Substitutions in a nanobody designed against a Leptospira ATP synthase epsilon chain

The target was the epsilon chain of ATP synthase from an unclassified Leptospira, possibly a single domain of that protein. The site was a surface formed mainly of β-strands, with some adjoining loops. All structures and binding effects described here were computed, and none was measured.

Target sequence: MSEATNVKTLKLSILSPERNLFTGEASSVIVPGEVGSFGIYPNHAPLIASMDVGIIQIRLLDGETIKMVVDGGFVEVKNGYVNILADSADTIDTIDAKVVEAKLAEISKEPASSHKVKEIKKAKTRILLKQN

Starting nanobody: EVQLAESGGGLVEPGGSLRLSCAASGRISDNTVMGWGRQAPGKQRELVATIFASGFLYYVDSVKGRFTISRDNAKNTVYLQMNSLKPEDTAVYYCNAYEIRRGGQAPPSWGQGTQVTVSS

In silico complex, binder last:
């Protein structure tokens, strides 16, 4: 069975408060759920889930992938639509590794808190995406 | 290749209401994500409200409960009802459209904008 033009796809939209990060068809998307990353495929059951800080990976129909960092938010899956609302996001093009590393060093000096843990995760995730 | 034309902006006192309209000149499919952004002087453009192709609605926190986005498919028109307007809502409001396509990411369409000014 070949991959014909009638193969079901996801209708994916990813927004942040500043802009639309992606709108298009995809064969799958991996999202960073709060209990772990999970994949969404065209026949996925309806779902609303919170996201943690992590990397979204979009697989396009031609096999190419797109990656971006999100700083939490949520995902809605319904009838082949996948709607992602990110609290904030970055792509490889918008990450300045020096700025992120300086921020990480500054954050690391703060007292222990849940805020600090999250800010460290945001910084480390961006560094990881930039290096790959 | 959709062209978007906004209307309905103007000068209004705080607490007032305006209804913005965005007429599309081309075909709008069921797979089109439509919405509104705004840009205040000296600030970056931000998304204000979006109707996803699924019908799901997004609003930026600062307008929740005051603004309502809606769509009339028969007229190829998207509306933004703005109630309880505040001086901070002063901006040029732009209509946008993003079409879901098989061949990759859809380029956005943006209108020319309509000025909304909230001042006593």
């Amino acid at each position: 069975m070949s991959e014909a033009t009638n193969v079901k796809t996801l209708k994916l939209s990813i927004l942040s408060p500043e802009r639309n990060l992606f709108t298009g068809e995809a064969s799958s998307v991996i999202v960073p759920g709060e209990v772990g990353s999970f994949g969404i495929y065209p026949n996925h059951a309806p779902l609303i889930a919170s996201m943690d800080v992590g990397i979204i990976q979009i697989r396009l129909l031609d096999g190419e992938t797109i990656k971006m960092v999100v700083d939490g938010g949520f995902v809605e899956v319904k009838n082949g639509y996948v709607n992602i609302l990110a609290d904030s996001a970055d792509t490889i093009d918008t990450i300045d590794a020096k700025v992120v590393e300086a921020k990480l060093a500054e954050i690391s000096k703060e007292p222990a808190s849940s805020h600090k843990v999250k800010e460290i995760k945001k910084a480390k995730t961006r560094i990881l995406l930039k290096q790959n | 290749e959709v062209q978007l034309a906004e209307s309905g902006g103007g000068l209004v006192e705080p607490g007032g209401s305006l209804r913005l309209s965005c007429a599309a000149s081309g075909r709008i499919s069921d797979n089109t994500v439509m919405g509104w952004g705004r840009q205040a002087p000296g600030k970056q453009r931000e998304l204000v409200a979006t109707i996803f192709a699924s019908g799901f609605l997004y609003y930026v926190d600062s307008v929740k409960g005051r603004f309502t986005i809606s769509r009339d498919n028969a007229k190829n028109t998207v509306y933004l009802q703005m109630n309880s307007l505040k001086p901070e809502d002063t901006a040029v409001y732009y209509c946008n459209a993003y079409e879901i396509r098989r061949g990759g990411q859809a380029p956005p369409s943006w209108g020319q904008g309509t000025q909304v000014t909230v001042s006593s």

Residues are numbered sequentially along each chain, without an antibody numbering scheme. Nanobody CDR2 lay over target Leu15, Phe74, Tyr81 and Leu85, while CDR3 ran along the target from Asn20 to Glu25. Every substitution was in the nanobody, and each mutant was built on and compared with the baseline, the best design up to that point.

The first mutant combined Ala53→Pro in CDR2 with Gln105→Asn in CDR3. The alanine had touched target Tyr81, and the glutamine target Phe22. Predicted binding was weaker, and no reliable complex emerged. Proline may have constrained the CDR2 turn, although the pairing left the cause open.

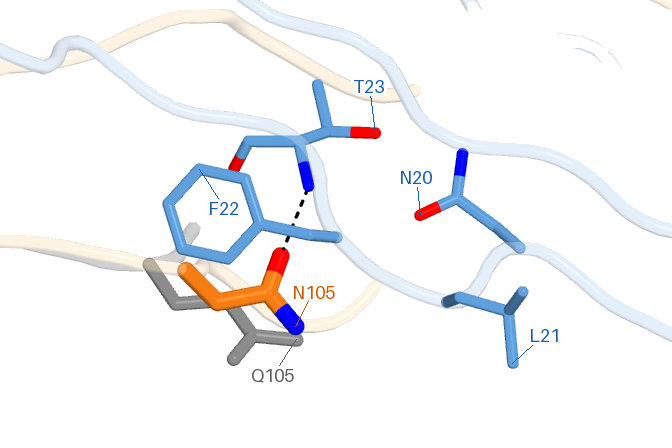
Gln105→Asn near target Leu21, Phe22 and Thr23, with the old side chain gray, the new one orange and target residues blue. Dashes in these pictures mark polar contacts in a single prediction; some don't hold up in repeat predictions, and the text doesn't count them.

Ser54→Tyr was tested with Ile100→Leu. Ser54 in CDR2 had touched target Tyr81 and hydrogen-bonded to Asn83; Ile100 in CDR3 had rested against target Lys11, Gly24 and Glu25. Computed binding fell sharply, leaving the nanobody's position uncertain. A large ring may not have fitted where the serine sat.

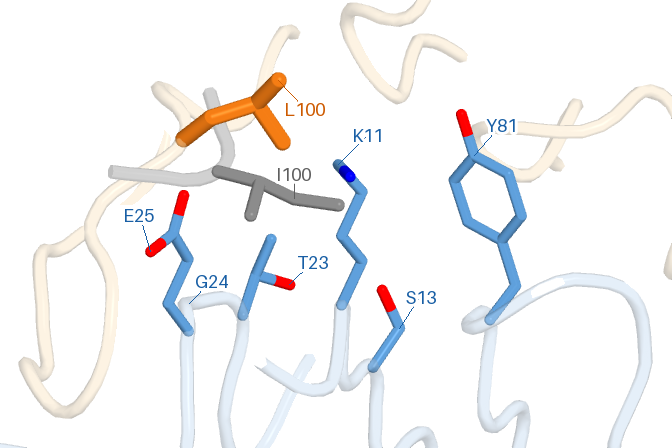
Ile100→Leu laid onto the baseline pose, near target Lys11, Gly24 and Glu25.

Ala53→Leu enlarged the side chain facing target Tyr81, while Arg101→Thr replaced a CDR3 residue whose backbone hydrogen-bonded to that of target Glu25. This mutant was predicted to bind much more weakly and could not be placed reliably. Threonine can make the same backbone bond, so crowding at position 53 was one plausible explanation.

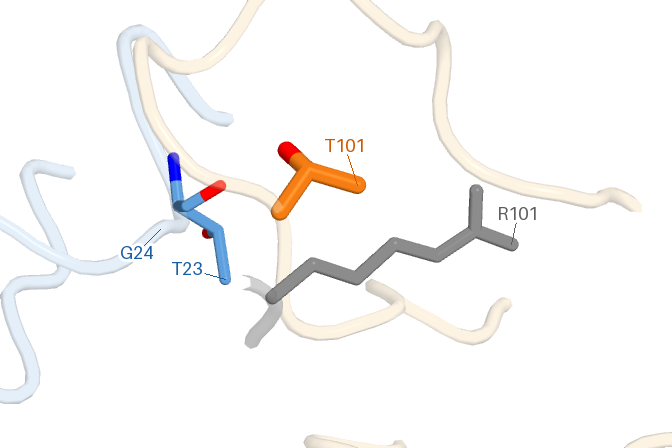
Arg101→Thr laid onto the baseline pose, beside target Thr23 and Gly24.

Phe52→His and Phe56→Tyr altered two CDR2 rings. Phe52 had covered target Ser13, Leu15, Asn83 and Leu85, and Phe56 had met target Phe74, Glu76 and Leu85. Predicted binding was far weaker, with no dependable binding geometry. Both substitutions brought polar atoms to a largely hydrophobic patch, where shedding their water could have been costly.

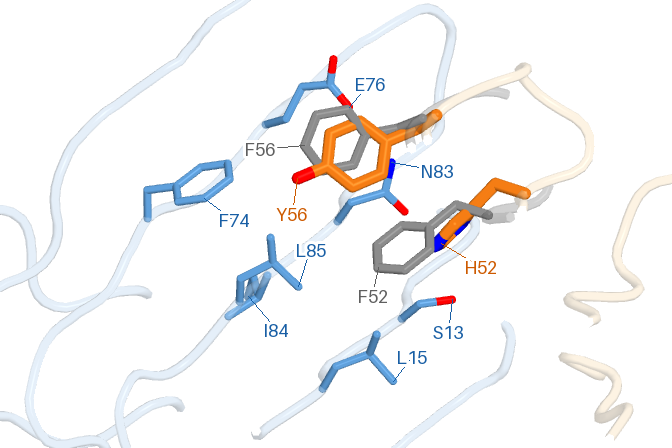
Phe52→His and Phe56→Tyr laid onto the baseline pose, near target Leu15, Phe74 and Leu85.

Phe52→Tyr added a hydroxyl to the ring over the target leucines. It came with Arg102→Gln in CDR3, where the arginine had touched target Leu61 and formed a salt bridge with Glu25. Computed binding went down steeply, and the complex was poorly defined. Either an ill-fitting hydroxyl or the missing charge could have been responsible.

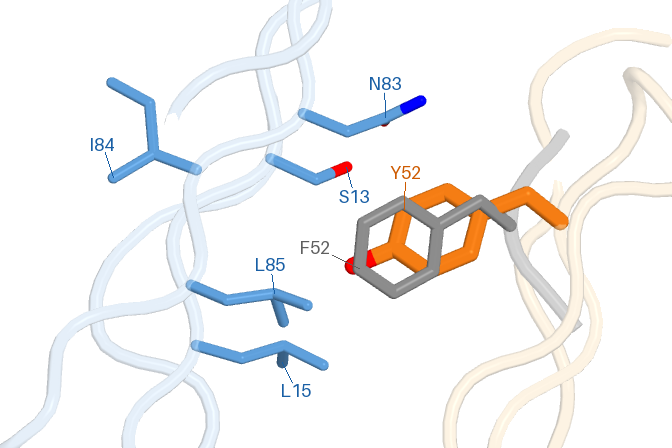
Phe52→Tyr laid onto the baseline pose, near target Ser13, Leu15, Asn83 and Leu85.

Arg101→Phe and Arg102→Lys changed both residues holding target Glu25, one through its backbone and the other through its charge. The mutant was predicted to bind far more weakly and had no convincing orientation. Lysine kept the charge but lacked arginine's flat, multiply hydrogen-bonding tip, and the phenylalanine may also have disturbed the loop.

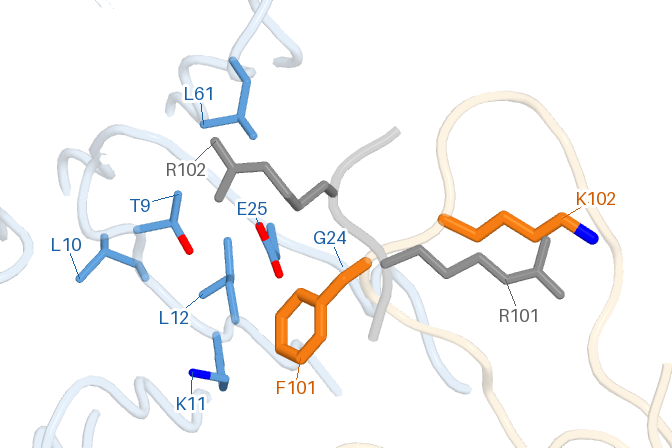
Arg101→Phe and Arg102→Lys laid onto the baseline pose, near target Lys11, Glu25 and Leu61.

Ser54→Tyr, at the hydrogen bond to target Asn83, was then paired with Tyr58→Arg in CDR2. Tyr58 had lain against target Leu15 and Leu85. Predicted binding was much weaker, and no trustworthy complex was obtained. Besides the bulk at position 54, a charge beside two leucines was probably unfavorable.

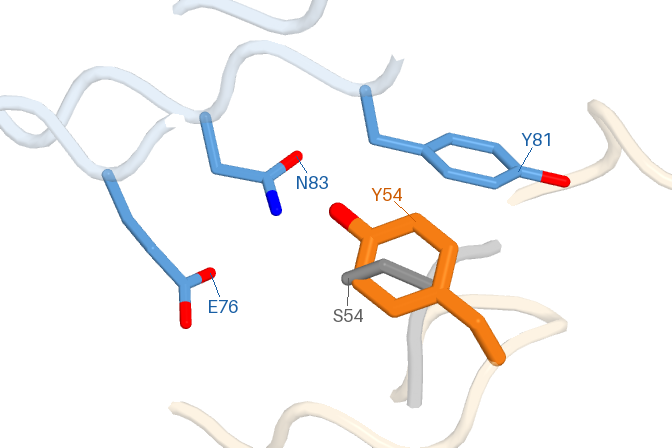
Ser54→Tyr laid onto the baseline pose, near target Glu76, Tyr81 and Asn83.

Asn31→Thr in CDR1 accompanied Tyr98→Asp in CDR3. The asparagine had touched target Lys11 and hydrogen-bonded to Tyr81, and the tyrosine had leaned on target Asn20 and Thr23. Computed binding went down, and the nanobody's placement became uncertain. Threonine may have been too short for the hydrogen bond, and aspartate offered little nonpolar surface.

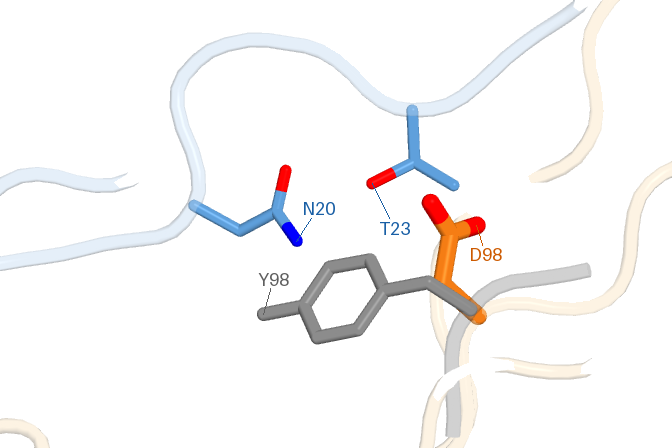
Tyr98→Asp laid onto the baseline pose, beside target Asn20 and Thr23.

Phe52→Met and Arg102→Tyr replaced the ring over target Leu15 and Leu85 and the salt bridge to target Glu25. Predicted binding was about unchanged, and the baseline was kept. The nanobody, however, adopted a different pose, with Met52 against target Ile48, Phe74 and Glu76, and Tyr102 against target Lys11 and Tyr81. The result therefore did not show that either substitution suited the original arrangement.

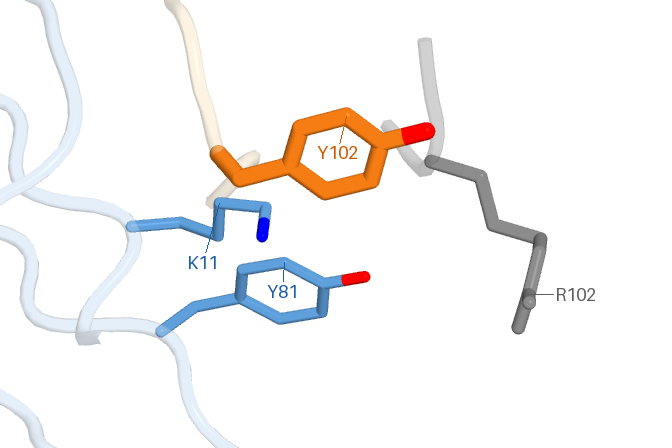
Arg102→Tyr near target Lys11 and Tyr81, with the earlier nanobody laid onto the mutant's pose.

Ser54→Phe and Tyr98→His changed the serine bonded to target Asn83 and the ring beside target Asn20 and Thr23. Computed binding dropped heavily, without a credible pose. As with tyrosine, an aromatic residue at position 54 may have been too large, though the histidine could have contributed.

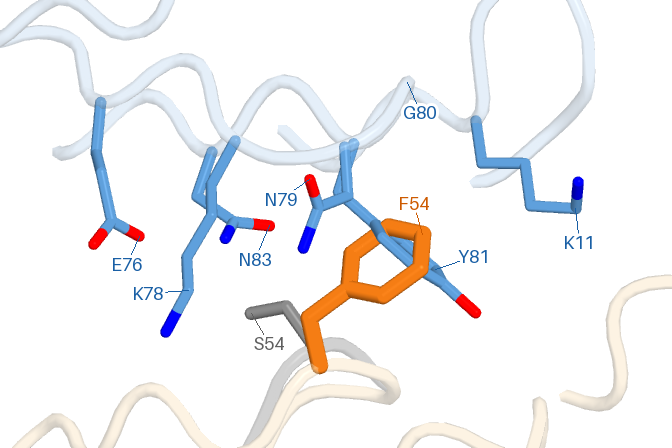
Ser54→Phe laid onto the baseline pose, near target Glu76, Lys78, Tyr81 and Asn83.

Phe56→Trp enlarged the ring facing target Phe74, Glu76 and Leu85, and Gln105→Asn shortened the amide beside target Phe22. This mutant was predicted to bind more tightly and became the baseline, carrying both substitutions forward. Trp56 kept the earlier contacts and reached target Asn83, while Asn105 still touched Phe22 and hydrogen-bonded to the target backbone at Thr23. Elsewhere, nanobody Ser54 gained a hydrogen bond to target Glu76, Ile100 reached target Tyr81, and Tyr58 lost contact with target Leu15. The broader ring and the new bonds could each have helped. In hindsight, proline was the likelier cause of the first mutant's loss.

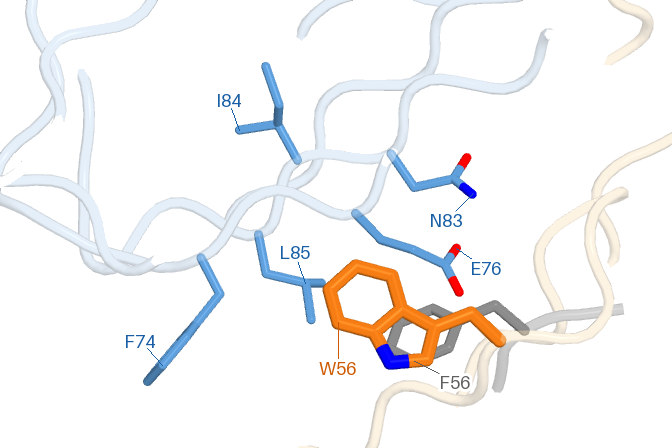
Phe56→Trp near target Phe74, Glu76, Asn83 and Leu85.

Arg101→Phe was next combined with Gly104→Arg in CDR3. Arg101 had paired with the target backbone at Glu25, and Gly104 had only grazed target Thr23 and Gly24. Predicted binding was far weaker, and the complex was unresolved. These contacts did not explain the loss, though the loop may have needed glycine's flexibility.

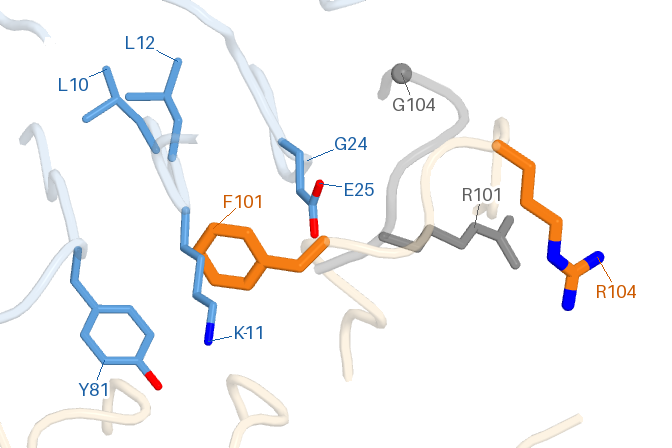
Arg101→Phe and Gly104→Arg laid onto the baseline pose, near target Lys11, Gly24 and Glu25.

Phe52→Trp enlarged the ring between target Ser13, Leu15, Asn83 and Leu85, while Arg101→Tyr altered the backbone partner of target Glu25. Computed binding went down markedly, with no well-supported pose. Position 52 may have had less spare room than position 56, but its effect could not be separated from that of the tyrosine.

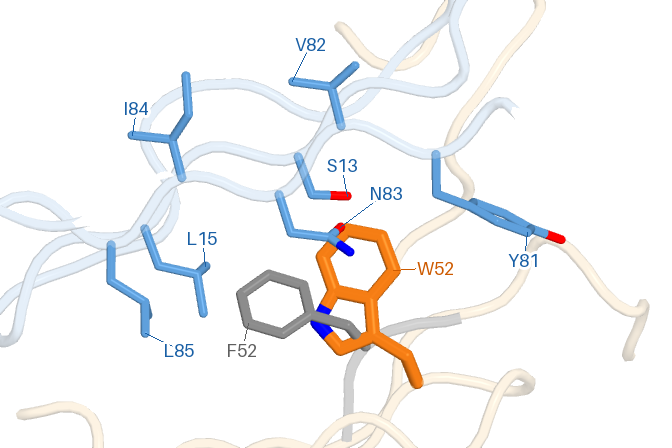
Phe52→Trp laid onto the baseline pose, near target Ser13, Leu15, Asn83 and Leu85.

Ser54→Thr was paired with Tyr98→Leu. The serine had hydrogen-bonded to target Glu76 and Asn83 and touched Tyr81; the tyrosine had met target Asn20 and Thr23. Predicted binding was stronger, and both substitutions entered the baseline. Thr54 retained the serine's interactions and also touched target Lys78, while Leu98 kept both of the tyrosine's partners. Threonine plausibly added a little packing without displacing the hydroxyl, and leucine may have supplied the nonpolar surface that aspartate and histidine offered less well.

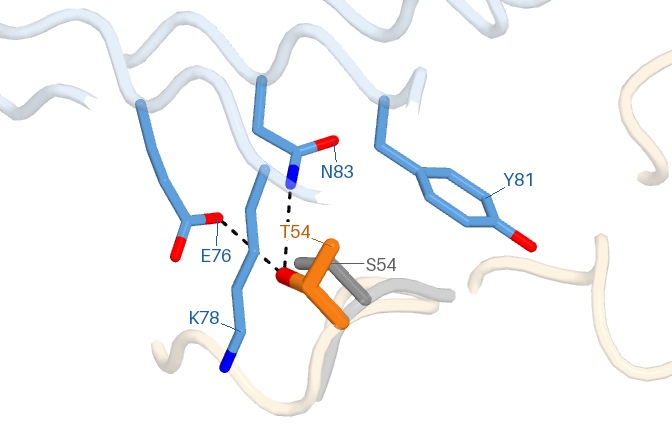
Ser54→Thr near target Glu76, Lys78, Tyr81 and Asn83.

Thr54→Asn and Arg102→Tyr replaced the hydroxyl bonded to target Glu76 and Asn83 and the charge paired with target Glu25. The mutant was predicted to bind much more weakly, and its position was uncertain. Polar anchors in both loops had probably been disturbed.

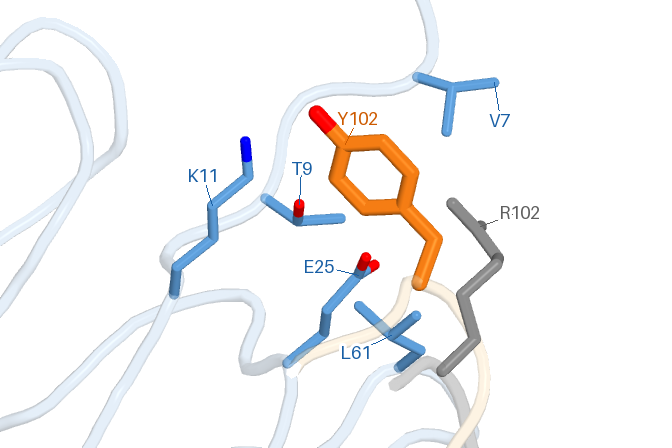
Arg102→Tyr laid onto the baseline pose, near target Lys11, Glu25 and Leu61.

The best design overall carried Ser54→Thr, Phe56→Trp, Tyr98→Leu and Gln105→Asn. It was predicted to bind much more tightly than the starting nanobody, through a confidently modelled interface.

Final nanobody: EVQLAESGGGLVEPGGSLRLSCAASGRISDNTVMGWGRQAPGKQRELVATIFATGWLYYVDSVKGRFTISRDNAKNTVYLQMNSLKPEDTAVYYCNALEIRRGGNAPPSWGQGTQVTVSS

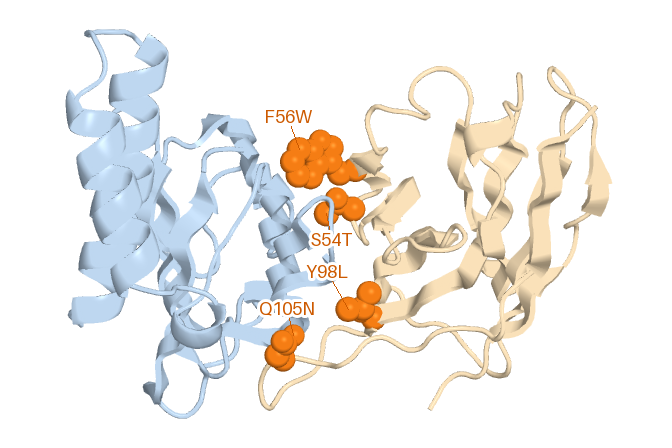
The final complex, with the target pale blue, the nanobody pale orange and side chains that differ from the start as orange spheres.

Because substitutions were tested in pairs, the preferences at single positions remained inferences. The predictions favored aromatic cover for target Leu15, Phe74 and Leu85, supplied by nanobody Phe52, Trp56 and Tyr58, with framework Leu47 also against Leu15. They favored a small hydroxyl-bearing residue at position 54 for target Glu76 and Asn83, with nanobody Ala53 and Asn31 beside target Tyr81. In CDR3, they favored nonpolar Leu98 and Ile100, a backbone bond from Arg101 and a salt bridge from Arg102 to target Glu25, and the short amide of Asn105 bonded to the target backbone at Leu21 and Thr23. They argued against rings at position 54, proline or leucine at 53, and polar or larger rings at 52. Every mutant that replaced Arg101 was predicted to bind much more weakly, and none that replaced Arg102 kept a reliable version of the original pose.